The target was an HPr-rel-A system PqqD family peptide chaperone, or possibly one domain of it: MERVEAELFTDGGNDAVVRLPGRNFPGVLIQGDTLSILRTDVAELIELCAAGDLEEARHAASLLHADLDEKLLRYTDALDAHGIRRPFF

The starting binder was an antibody Fv, with its heavy and light chains each numbered sequentially: VH: QVQLLESGGGLVQPGRSLRLSCAASGFTLRDYVMHWVRQPPGKGLEWVSGSDESGVTQVYADSVKGRFTISRDSAKNSLHLQMNSLRVEDTALYYCAKQIEYDYSDDFYPMAIDIWGQGTMVTVSS VL: AIRMTQSPSSLSASVGDRVTITCRASQSIGIDLNWYQQKPGKAPNLLIYAASRLQSGVPSRFSGSGSGTDFTLTISSLQPEDFATYYCQQSFSRPYTFGGGTKVEIK

The site consisted of two target loops, one running from Arg23 to Phe25 and the other from Arg85 to Phe89. Heavy CDR-H3 reached both, and light Asp32 formed a salt bridge with target Arg85. Target Phe89 sat among heavy Val33, His35, Trp47, Asp52, Thr57 and Val59 and light Arg94 and Tyr96. All structures and effects described here were computed, and none was confirmed by experiment.

The first mutant, heavy D52M with D107V, was predicted to weaken binding greatly and yielded no reliable model of the complex. In the starting design, heavy Asp52 (CDR-H2) lay against target Phe89, while heavy Asp107 (CDR-H3) formed a salt bridge with target Arg23 and hydrogen bonds with Asn24. Valine has neither a charge nor a polar side chain, which may account for the loss, although D52M could also have contributed.

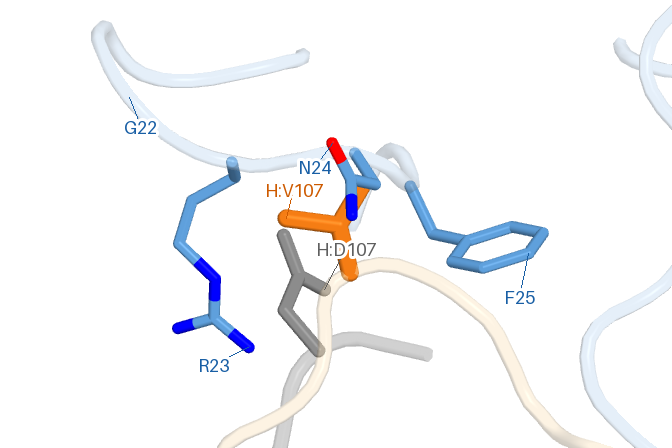
Heavy D107V, overlaid on the earlier pose beside target Arg23 and Asn24, with the old side chain in gray, the new one in orange and target residues in blue. Each close-up shows one of several predicted models, with close polar atoms joined by dashes; the description keeps to bonds found in a majority of the models.

Heavy V33I with T57V was predicted to weaken binding. Both positions, in CDR-H1 and CDR-H2 respectively, touched target Phe89 before and after, while heavy Met111 lost contact with target Pro87. More hydrophobic side chains brought no evident gain, and the contacts did not clearly explain the decline.

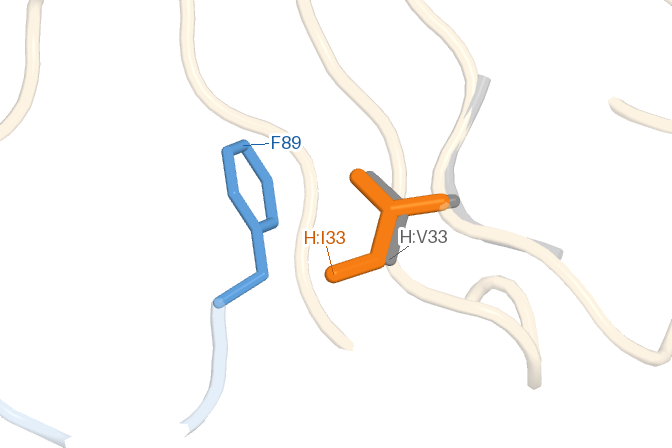
Heavy V33I next to target Phe89.

For heavy G50Q with light Y96H, predicted binding fell sharply, and the binder could not be placed with confidence. Heavy Gly50 had only grazed target Phe89, whereas light Tyr96 (CDR-L3) had rested against it. Glutamine may have crowded the pocket, or the smaller, more polar histidine may have lined it poorly.

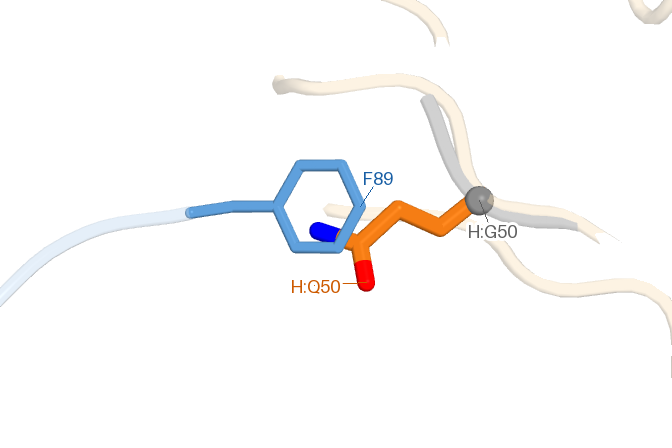
Heavy G50Q near target Phe89, superimposed on the earlier pose.

Heavy V56E and Y109N, together with light D32Y, were predicted to strengthen binding, and this mutant became the current lead. Heavy Val56 (CDR-H2) had made no stable contact, but glutamate lay against target His65 and hydrogen-bonded to it. Heavy Asn109 (CDR-H3) gave up the tyrosine's packing on target Phe25 and Pro87, kept its main-chain hydrogen bond to Arg85 and added one to the Pro87 backbone. Light Tyr32 (CDR-L1) still covered Arg85, though without the salt bridge, and the main chain of light Ser91 and Phe92 now bonded to that arginine. No single mutation could be credited.

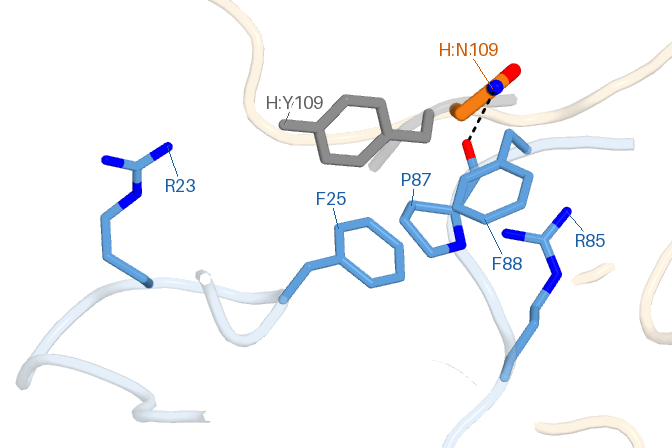
Heavy Y109N among target Phe25, Arg85 and Pro87.

A large predicted weakening followed heavy V59F with light Y32V and Y96W, and no dependable pose emerged. Heavy Val59 and light Tyr96 both bordered target Phe89, so larger rings may have overfilled that space. Valine at light position 32 also removed the aromatic face that had covered target Arg85.

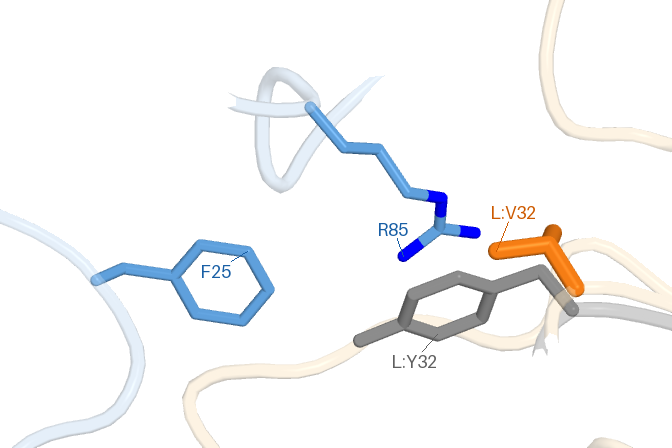
Light Y32V near target Phe25 and Arg85, shown on the earlier pose.

Heavy E56G and D107S with light Y32D were likewise predicted to weaken binding severely, leaving the pose uncertain. These mutations removed the glutamate bonded to target His65, the charge paired with Arg23 and the ring over Arg85. Any of these losses could have mattered.

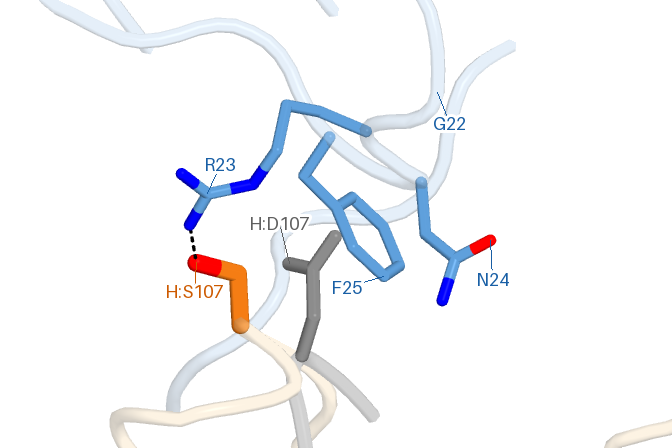
Heavy D107S beside target Arg23 and Asn24.

With heavy S51Y, heavy D52P and light S91G, the model predicted much weaker binding and found no convincing arrangement. In the current lead, both heavy positions were marginal to target Phe89, and light Ser91 bonded to target Arg85 through its main chain, as glycine also could. Lost contacts therefore explained little, but a bulky ring, a rigid proline and a flexible glycine may have reshaped the loops.

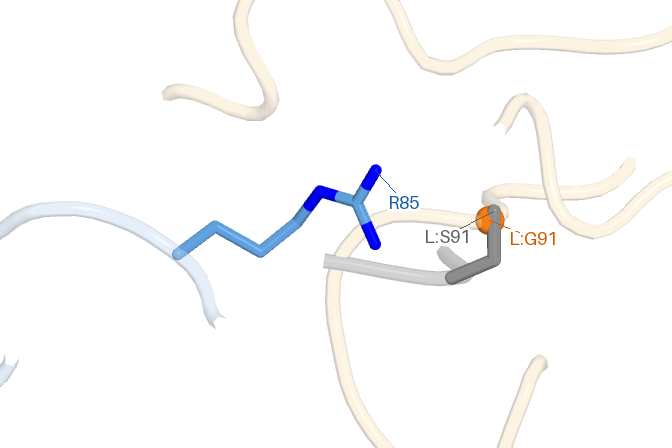
Light S91G next to target Arg85.

The combination of heavy V33S, D52R and E56T was predicted to weaken binding greatly, again without a trustworthy pose. Serine offered target Phe89 less hydrophobic surface than heavy Val33 had, and threonine may have been too short to replace the contact of heavy Glu56 with target His65. Arginine also put a long, positive side chain at the edge of the Phe89 pocket.

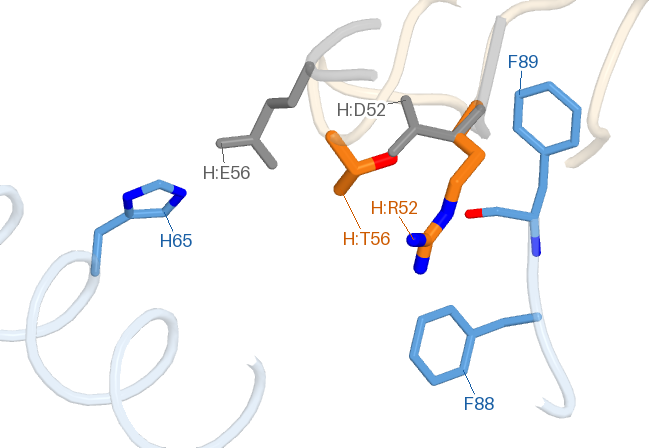
Heavy D52R and E56T, overlaid on the earlier pose near target His65, Phe88 and Phe89.

Heavy E56W, T57V and N109L lowered the predicted binding strength. Heavy Trp56 still touched target His65 but no longer hydrogen-bonded to it, and heavy Val57 met Phe89 as threonine had. Heavy Leu109 exchanged the hydrogen bond to the target Pro87 backbone for packing on Pro87 and Phe88, and light Phe92 lost its bond to Arg85. The added nonpolar contact apparently did not repay the polar losses.

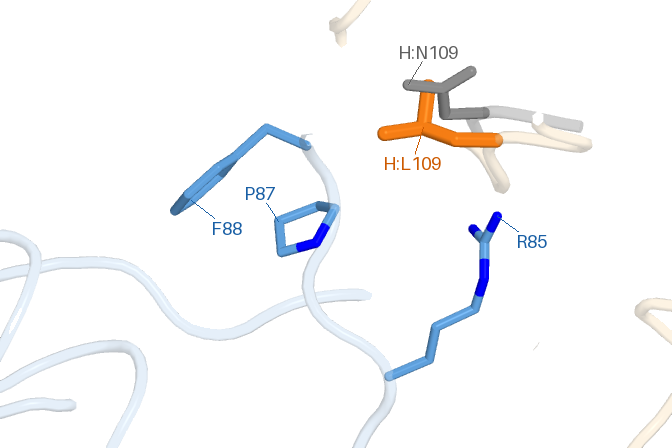
Heavy N109L beside target Arg85, Pro87 and Phe88.

Pairing heavy F108L with light S91E was predicted to strengthen binding, and both were carried forward. Heavy Phe108 (CDR-H3) had only brushed target Asn24 and Phe25, whereas leucine at this position bonded to Arg85 through its main chain. Light Glu91 (CDR-L3) kept the serine's main-chain bond to Arg85 and added a salt bridge, plausibly giving the arginine a charged partner while light Tyr32 still covered it. Heavy Asn109 also gained packing on target Phe25 and Pro87, and heavy Met111 moved from Arg85 and Pro87 toward Phe89. The contributions of the two mutations were not separated.

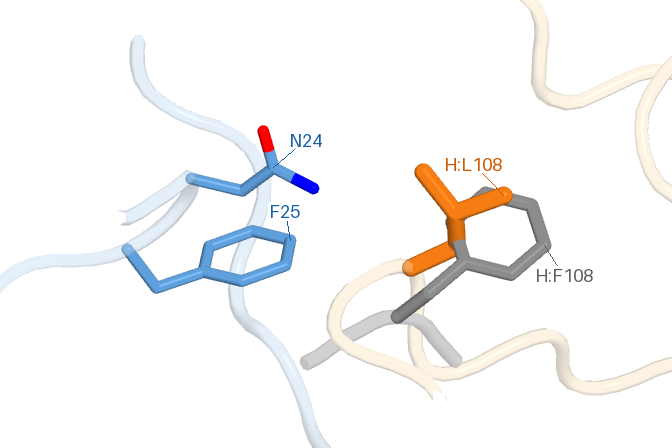
Heavy F108L near target Asn24 and Phe25.

Light R94Q with P95V, both in CDR-L3, was predicted to strengthen binding and replaced the current lead. Light Arg94 had touched target Phe89 but placed its positive charge close to target Arg86. Neutral glutamine instead lay along Arg86 and hydrogen-bonded to it, so relief of repulsion was a likely reason for the gain. Light position 95 made no lasting target contact as either residue, although removing proline may have altered the loop.

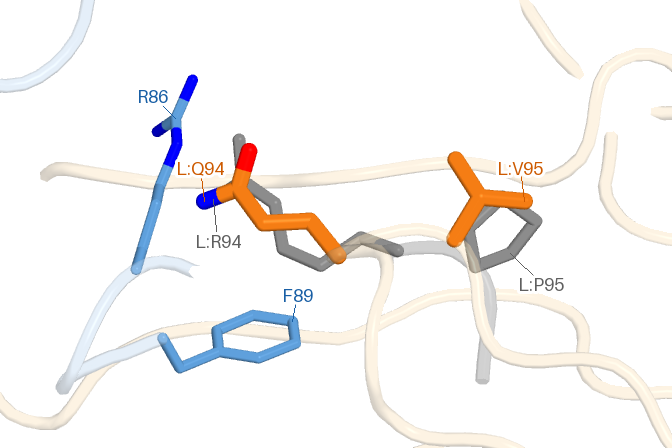
Light R94Q and P95V with target Arg86 and Phe89.

Heavy N109Y with light Q94T left predicted binding essentially unchanged and was not adopted. Heavy Tyr109 kept the contacts with target Phe25, Arg85 and Pro87, apart from the hydrogen bond to the Pro87 backbone. Light Thr94 touched target Phe89 in place of Arg86. Unless the mutations offset each other, neither lost hydrogen bond was essential, and the absence of positive charge may have been what mattered at light position 94.

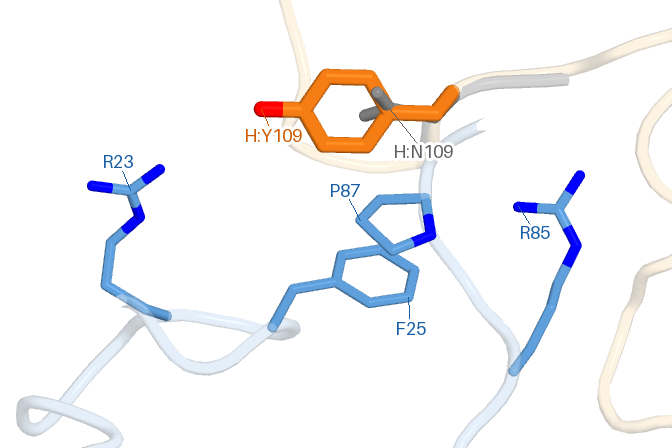
Heavy N109Y among target Phe25, Arg85 and Pro87.

When heavy N109Y was instead combined with light Y32D, binding was predicted to weaken. Heavy Tyr109 behaved as before. Light Asp32 regained its salt bridge with target Arg85 but lacked the hydrogen bond that Tyr32 made to target Asn24 in the current lead. Light Glu91 also lost its main-chain bond to Arg85, and heavy Tyr102 its bond to the Phe89 backbone. Comparison with the preceding mutant pointed to Y32D as the likelier cause, perhaps because Arg85 already had an acidic partner in light Glu91.

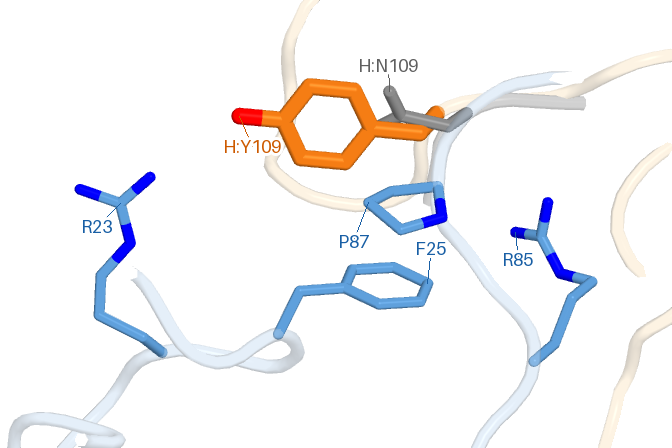
Heavy N109Y with target Arg23, Phe25, Arg85 and Pro87.

Light Y32S with F92Y was also predicted to weaken binding. Light Ser32 hydrogen-bonded to target Arg85, but gave up the tyrosine's packing there and its bond to Asn24. Light Tyr92 (CDR-L3) lay on Arg85 as phenylalanine had and added a hydrogen bond to the target Gly83 backbone. Meanwhile, heavy Tyr102 lost its contacts with target Phe88 and Phe89, and heavy Asn109 its bond to Pro87. The new hydrogen bonds seemed not to compensate for these wider losses.

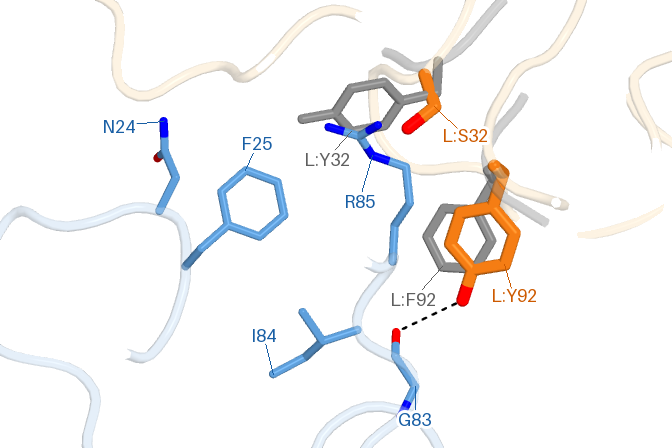
Light Y32S and F92Y around target Asn24, Gly83 and Arg85.

Weaker binding was predicted for heavy V33I and D107R with light F92W. Heavy Ile33 and light Trp92 retained the contacts with target Phe89 and Arg85, respectively. Heavy Arg107, however, replaced the salt bridge to target Arg23 with an approach between like charges and kept only its main-chain bond to Asn24. Heavy Tyr102 again lost its hold on target Phe88 and Phe89. Charge reversal was the most plausible cause, though it was not tested alone.

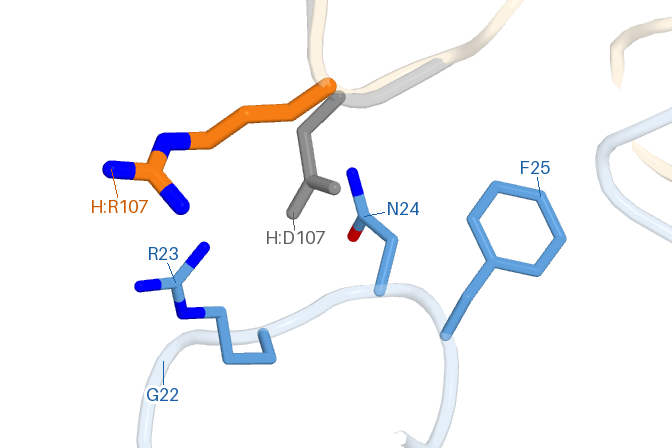
Heavy D107R beside target Arg23 and Asn24.

The best design overall carried heavy V56E, F108L and Y109N and light D32Y, S91E, R94Q and P95V: VH: QVQLLESGGGLVQPGRSLRLSCAASGFTLRDYVMHWVRQPPGKGLEWVSGSDESGETQVYADSVKGRFTISRDSAKNSLHLQMNSLRVEDTALYYCAKQIEYDYSDDLNPMAIDIWGQGTMVTVSS VL: AIRMTQSPSSLSASVGDRVTITCRASQSIGIYLNWYQQKPGKAPNLLIYAASRLQSGVPSRFSGSGSGTDFTLTISSLQPEDFATYYCQQEFSQVYTFGGGTKVEIK

It was predicted to bind far more strongly than the starting design, with moderate confidence in the modelled interface.

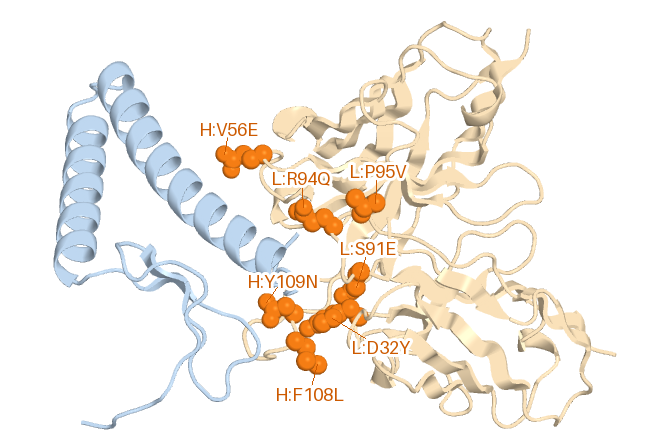
The final complex, with the target in pale blue, the binder in pale orange and side chains that differ from the start as orange spheres.

Taken together, the predictions favored a binder that complemented the target's arginines. Arg23 was best met by aspartate at heavy position 107, and Arg85 by light Glu91, the rings of light Tyr32 and Phe92, and the main chain of heavy residues 108 and 109. Arg86 suited a neutral polar residue at light position 94, and heavy position 109 appeared to accept asparagine or tyrosine. Heavy Glu56 offered target His65 a hydrogen bond, although it lay near the like charge of target Asp69. Target Phe88 and Phe89 were held by heavy Tyr102 and Met111, with heavy Val33, His35 and Val59 and light Tyr96 completing the Phe89 pocket. With the caveat that mutations were always tested in groups, the predictions argued against enlarging or remodelling that pocket, removing the ring at light position 32, losing the acid at heavy position 107, or placing positive charge beside Arg23 or Arg86.